# Fitting a nanobody to a bacterial monooxygenase

One glutamine stands out on a helix of antibiotic biosynthesis monooxygenase from Epibacterium ulvae. Our starting nanobody meets it with three residues at once: a lysine, a threonine and a tryptophan. Nearby lie acidic side chains, a hydrophobic patch and several strands.

Target sequence: MVKEAAIISLFPVEEFFGELLTLIESMLDKTRTFEGCEQACLMRSDDPAEVVIFTLWSSAEAYQTYVDWRIESGGLLTVQGMIEQDIKIKSYQVVA

Starting nanobody: QVQLVESGGGLVRTGGSLRLSCAASGSNVRMNLAKWYRQAPGLQREWIATINADGSVRYASSVEGRFTGSRENEETVYLYLNNLEPEDTAVYYCEVFVLSRLRSYWGQGTQVTVSS

Computed backbone of the complex, before any changes:
């Protein structure tokens, strides 16, 4: 099956950067339990501040099921007070 | 209050084409992920396409090459159905993640019927 990769970018308010990382790390424990989740990496960049989540999925369908669940569960609302720009969400077909 | 209005369904012959639309209404609506699903009688709902905020589209393998998703703006997306087959008969739904709400909303669906 063709794999799917997803990138989520969060733009933290400086004072909450560390708290955001801790929260996302705990959320990824659940993410890793989903059917088809093959990898989850939590990444950061500074100047400007950005938190990036990379996930790898066995199929696009597995990813789409997961992201619907994450949104419906209210999980994204928990980060709302820690970020200062709109969340960016995009997925990609893995070709190599 | 966000409302999604789907339209463009109908009866078409095998080989025909349709354009479905999904339009959001309400104050400060900004679509992010816009997804198309379909459900045929007796089957589970099937994901068929996701239109990302930047307009790029991911497709289920079952429809790739025949269906095209597009984004007109932050309030309206389309699904072009080409080379339709009887197996494409289903109710088609849009699901939209709305940034101002950090929630997804579903339309009521539009029926597509493909006759042989």
């Amino acid at each position: 099956m063709v794999k799917e990769a997803a990138i989520i970018s969060l733009f933290p308010v400086e004072e909450f950067f560390g708290e955001l990382l801790t929260l996302i790390e705990s959320m990824l424990d659940k993410t890793r339990t989903f059917e088809g989740c093959e990898q989850a990496c939590l990444m950061r960049s500074d100047d400007p501040a950005e938190v990036v989540i990379f996930t790898l999925w066995s199929s696009a369908e597995a990813y789409q099921t997961y992201v619907d669940w994450r949104i419906e569960s209210g999980g994204l609302l928990t980060v709302q007070g820690m970020i200062e720009q709109d969340i960016k969400i995009k997925s990609y077909q893995v070709v190599a | 209050q966000v409302q999604l209005v789907e339209s463009g369904g109908g009866l078409v012959r095998t080989g025909g084409s349709l354009r479905l639309s999904c339009a959001a209404s309400g104050s400060n609506v900004r679509m992010n992920l816009a997804k198309w699903y379909r459900q045929a009688p007796g089957l589970q709902r099937e994901w068929i396409a996701t239109i990302n905020a930047d307009g790029s589209v991911r497709y289920a393998s079952s429809v790739e090459g025949r269906f095209t998703g597009s984004r007109e703006n932050e309030e309206t997306v389309y699904l072009y159905l080409n080379n339709l087959e009887p197996e494409d008969t289903a109710v088609y739904y849009c699901e939209v993640f709305v940034l101002s709400r950090l929630r997804s909303y579903w339309g009521q669906g539009t029926q597509v019927t493909v006759s042989s």

All structures and outcomes here come from computation, not experimental measurement. Each design mutates the baseline, meaning the best nanobody so far. Numbering runs sequentially along each chain rather than by an antibody scheme, and residues belong to the nanobody unless marked as the target's.

## CDR1 and CDR3 around the target's D86

Would the R30->K, L33->F design bind less well than the baseline?

Result: Yes, it is predicted to bind far less well. In CDR1, R30 forms a salt bridge with the target's D86, while the shorter lysine finds no lasting partner. F33 trades leucine's contact with target I89 for target V67 and I71. Either mutation could be responsible.

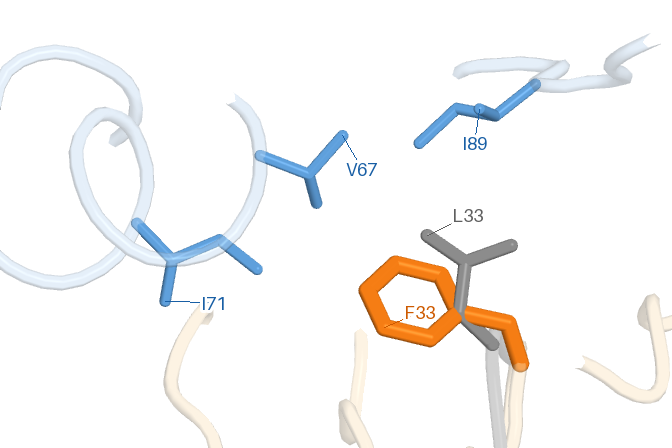
L33->F, with the old side chain gray, the new one orange, and target V67, I71 and I89 blue. The close-ups each come from a single predicted structure, whose polar contacts are dashed; only those that persist from model to model count as bonds in the text.

Briefly: what do L99->V and S104->D do to binding?

Result: They severely impair predicted binding. In the baseline's CDR3, L99 rests against target D86 and S104 grazes target I71. The mutant has no reliable docked position, so contacts cannot tell us which change matters.

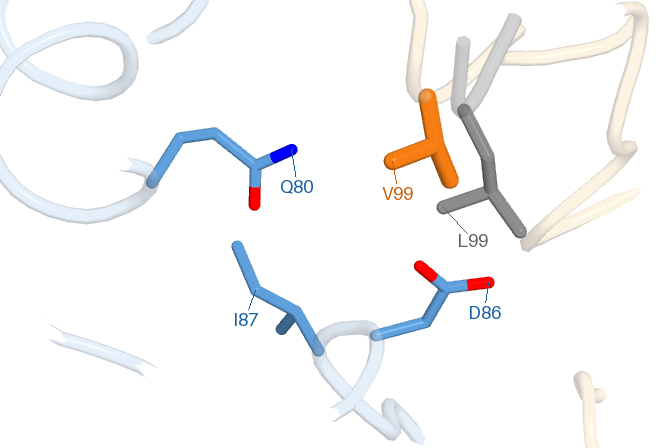
L99->V beside target Q80, D86 and I87.

## CDR1, CDR2 and the target's strands

Suppose L33->V and R58->H are introduced. What happens to binding?

Result: It probably weakens sharply, and no convincing complex emerges. CDR2's R58 normally lies along target S91, Y92 and Q93 and forms a salt bridge with target E4. Histidine, shorter and mostly neutral, may be a poor substitute, though valine may also struggle to reach target I89.

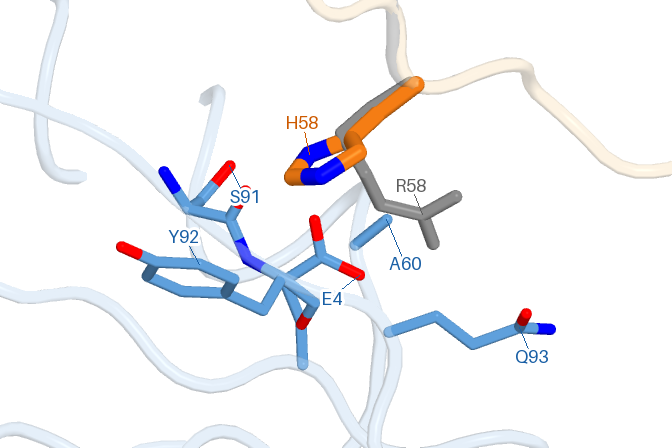
R58->H overlaid on the baseline pose, with target E4, S91, Y92 and Q93.

True or false: the R30->G, R58->Q design would outperform the baseline.

Result: False, it is predicted to fall far behind. Its placement is uncertain, but both replacements lack the charge that pairs these arginines with target D86 and E4, a plausible cause.

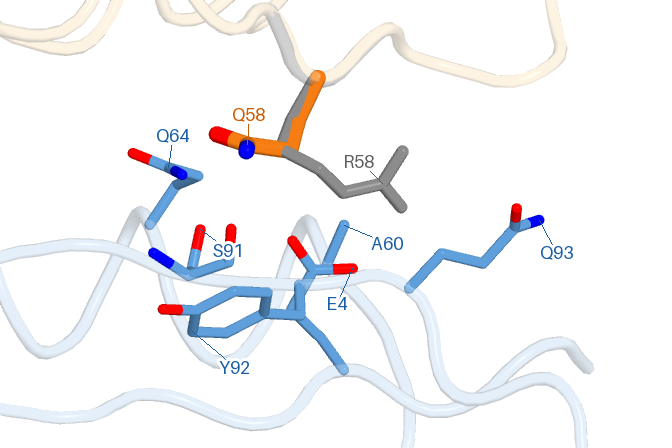
R58->Q overlaid on the baseline pose, near target E4, Q64, Y92 and Q93.

## The loops around the hydrophobic patch

Is the S100->E design expected to keep, gain or lose binding?

Result: It is likely to gain, and E100 joins the baseline. Neither serine nor glutamate holds a steady target contact at this CDR3 position, and R58 loses its packing against target Y92. The contacts do not explain the gain.

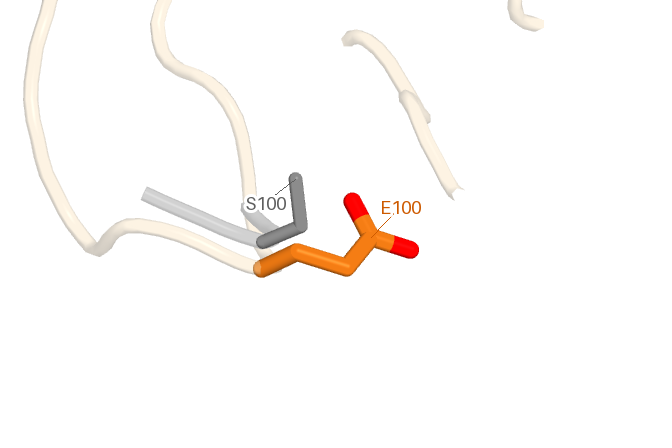
S100->E, with no target residue close enough to draw.

Does F97->I enhance binding?

Result: No, predicted binding is about the same, so F97 stays. Its ring spans target I71, L76 and I89, whereas isoleucine reaches only the first. CDR3 neighbors may compensate: L99 shifts from target D86 to I89, and L102 picks up target L76.

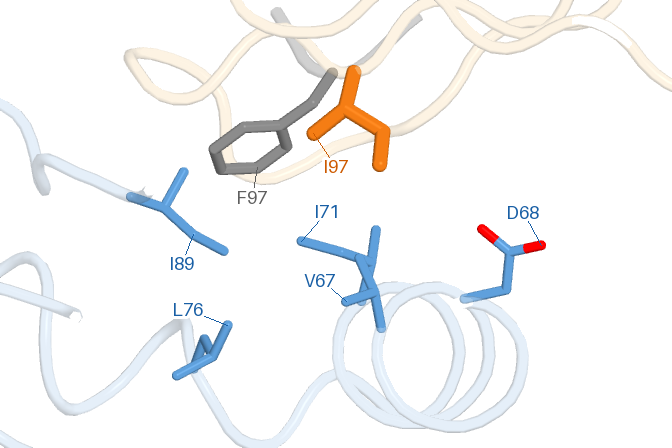
F97->I among target V67, D68, I71, L76 and I89.

Would the N32->G design bind less well than the baseline?

Result: Yes, far less well in the prediction, with no dependable pose. N32 only brushes target I87 and I89, so glycine's flexibility may be unsettling the shape of CDR1.

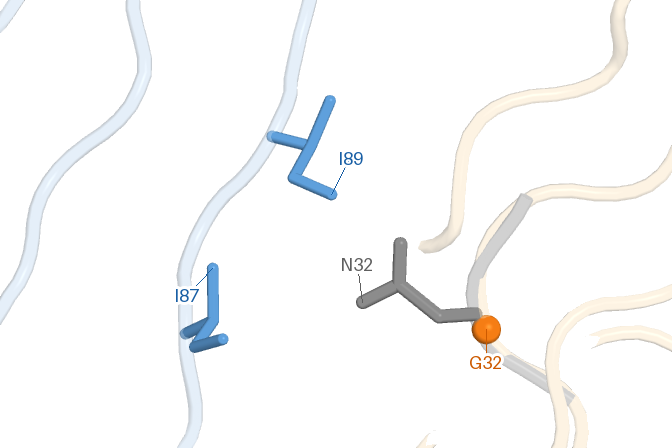
N32->G overlaid on the baseline pose, beside target I87 and I89.

Briefly: A53->G plus E100->K, and binding?

Result: The pair greatly impairs modelled binding and leaves the docking unresolved. Neither original residue steadily touches the target. A looser CDR2 or the charge reversal in CDR3 could be responsible.

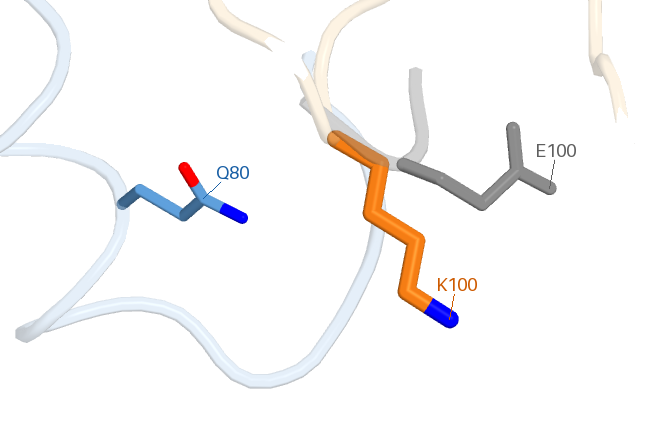
E100->K near target Q80.

Suppose L99->I and R103->Q go in together. How does binding respond?

Result: It likely improves, and both mutations are carried forward. I99 still meets target D86 and Q103 still meets target L77, while R58 gains packing against target S91 and Y92. A side chain branched nearer the backbone or the loss of a positive charge may suit CDR3, but their effects cannot be separated.

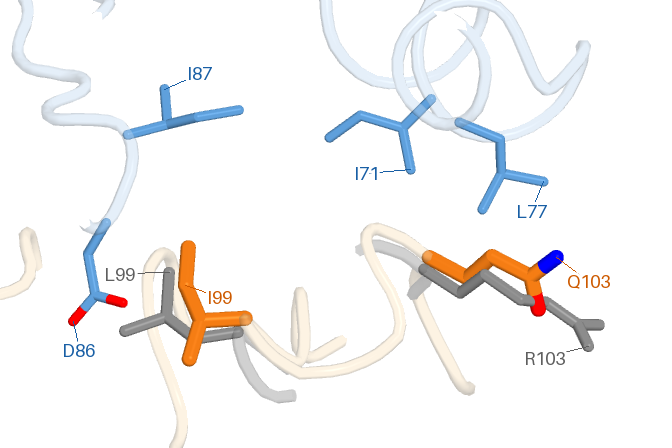
L99->I and R103->Q with target I71, L77, D86 and I87.

True or false: L33->F alone would outperform the baseline.

Result: False, the two roughly tie in predicted binding, and L33 stays. The larger ring keeps target I89 and adds target V67 and I71 without clear benefit. This casts suspicion on R30->K in the earlier pairing, although the baseline has since changed.

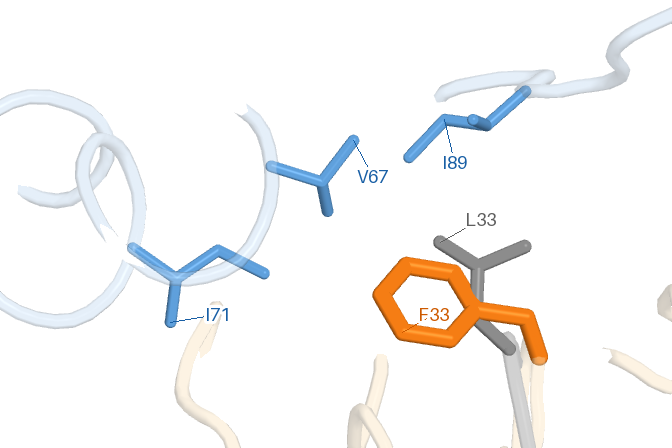
L33->F with target V67, I71 and I89.

## Along the target's acidic helix

Should we expect S104->A to keep, gain or lose binding?

Result: It likely keeps it, and the baseline is unchanged. Both side chains only skim target I71, suggesting that the serine hydroxyl contributes little.

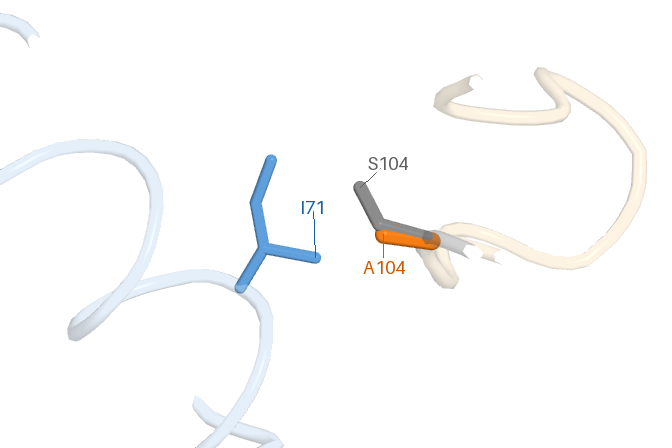
S104->A beside target I71.

Does K35->N enhance binding?

Result: No, it greatly reduces predicted binding, and no trustworthy pose remains. CDR1's K35 hydrogen-bonds to the side chain and backbone of target Q64, our opening glutamine, and forms a salt bridge with target D68. Asparagine probably lacks the reach and charge to do both jobs.

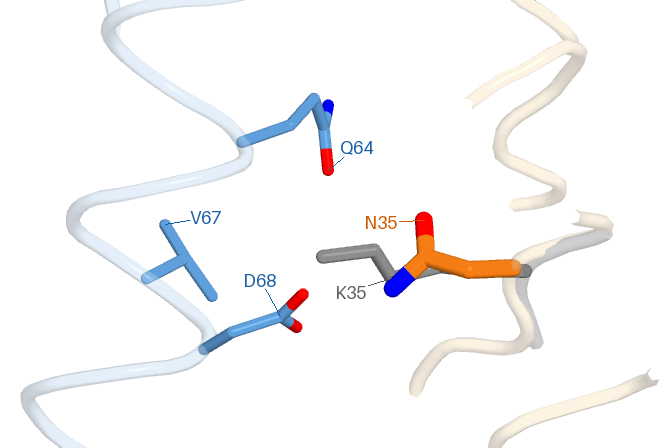
K35->N overlaid on the baseline pose, with target Q64, V67 and D68.

## The target's I89 to S91 strand and its surroundings

Would the N52->Q design bind less well than the baseline?

Result: No, it is predicted to bind better, and Q52 joins the baseline. This CDR2 residue still lies against target K90 and now hydrogen-bonds to the backbone of target S91, plausibly thanks to its extra methylene. Elsewhere, the backbone of framework S61 gains a hydrogen bond to target E61, while K35 and R58 lose packing against target Q64 and S91, respectively.

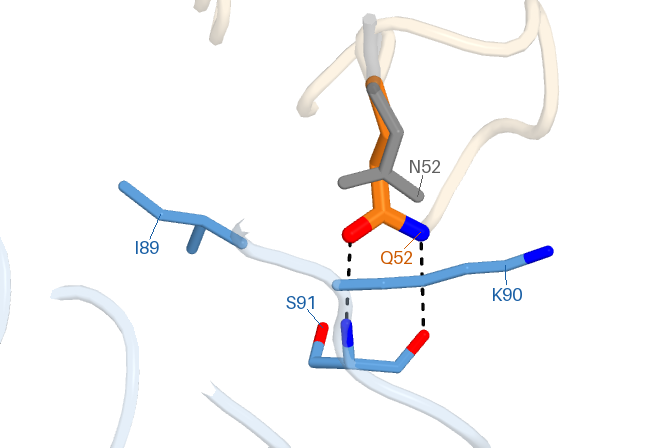
N52->Q alongside target I89, K90 and S91.

In brief: what do L33->R and L102->K mean for binding?

Result: They heavily impair computed binding, with no settled complex. L33 normally contacts target I89, and CDR3's L102 contacts target L77 and Q80. Placing charges on these largely nonpolar surfaces is probably costly, though neither mutation is isolated.

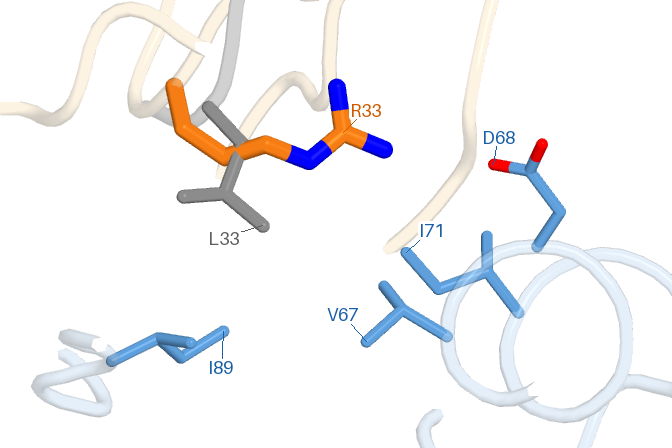
L33->R overlaid on the baseline pose, with target V67, D68, I71 and I89.

Suppose L33->H is introduced. What happens to binding?

Result: It probably weakens. Histidine keeps the contact with target I89 and even hydrogen-bonds to its backbone, but F97 loses its packing there, as does D54 against target K90. The new bond apparently does not repay the disturbance from a polar ring.

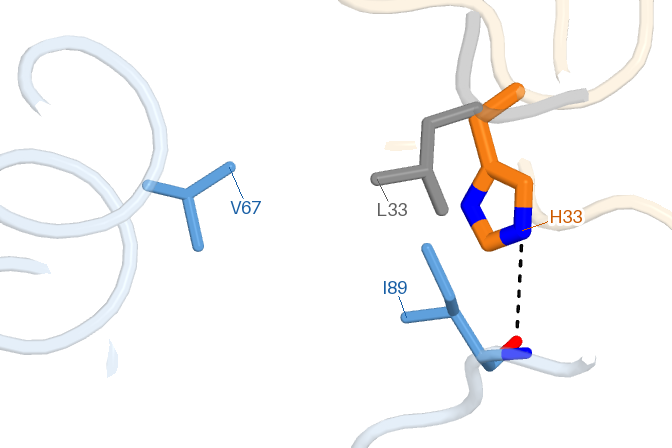
L33->H beside target V67 and I89.

True or false: the T50->R, Q52->G design would beat the baseline.

Result: False, it is expected to bind far worse, and it cannot be placed reliably. These CDR2 mutations replace the side chains that hydrogen-bond to target Q64 and the backbone of target S91. Bulky arginine may also crowd the interface.

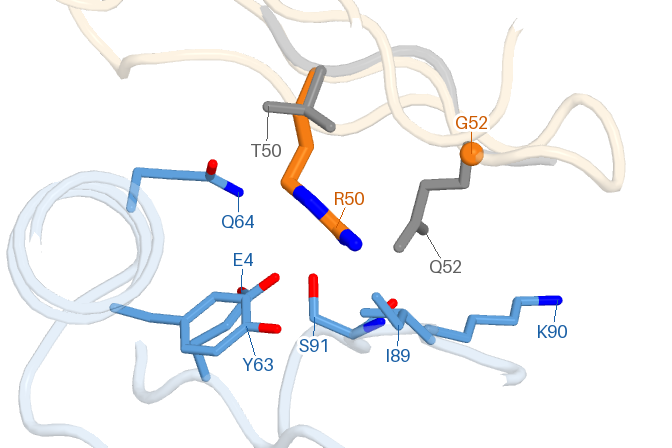
T50->R and Q52->G overlaid on the baseline pose, near target Y63, Q64, K90 and S91.

## CDR3 beside the target's L77

Is the R101->V, Q103->F design expected to keep, gain or lose binding?

Result: It is likely to lose binding. Position 101 stays peripheral, with valine grazing target L77 and Q80. F103 gives up glutamine's packing against target L77 for a glancing touch on target I71. New contacts from I99 and L102 to target I87 apparently do not compensate.

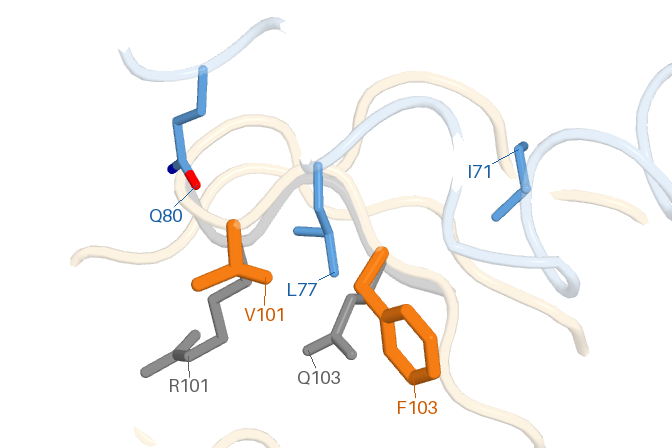
R101->V and Q103->F with target I71, L77 and Q80.

## The whole interface

The best design carries N52->Q, L99->I, S100->E and R103->Q. It has a confidently modelled interface and is predicted to bind far better than the starting nanobody.

Final sequence: QVQLVESGGGLVRTGGSLRLSCAASGSNVRMNLAKWYRQAPGLQREWIATIQADGSVRYASSVEGRFTGSRENEETVYLYLNNLEPEDTAVYYCEVFVIERLQSYWGQGTQVTVSS

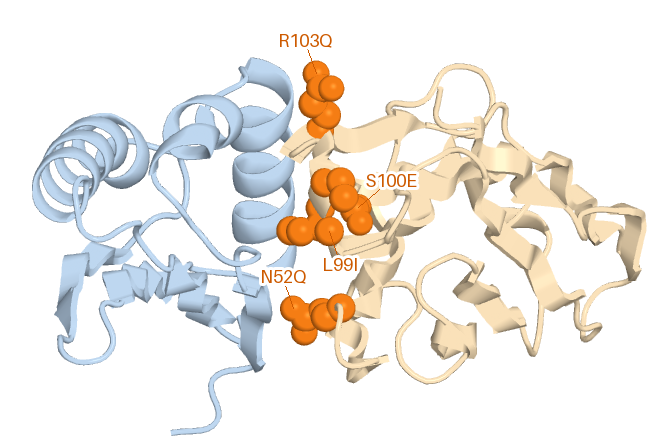
The final complex, with the target pale blue, the nanobody pale orange and the changed side chains as orange spheres.

Along the target's acidic helix, the predictions favor a long, positive side chain at 35 reaching target Q64 and D68, accompanied by hydrogen bonds from Y37 and T50 and packing from W47. On the strands, they favor a glutamine at 52 that reaches the target's backbone. The best model also retains salt bridges from R30, D54 and R58 to target D86, K90 and E4, although none is tested alone.

At the hydrophobic patch, the predictions favor nonpolar partners: leucine or phenylalanine at 33, and phenylalanine or isoleucine at 97, with L102 alongside. CDR3 does better with E100 and with I99 and Q103 as a pair. The predictions argue against shortening K35 to asparagine, putting glycine at 32 or histidine at 33 and, less conclusively, replacing the salt-bridging arginines or pushing charges into the patch.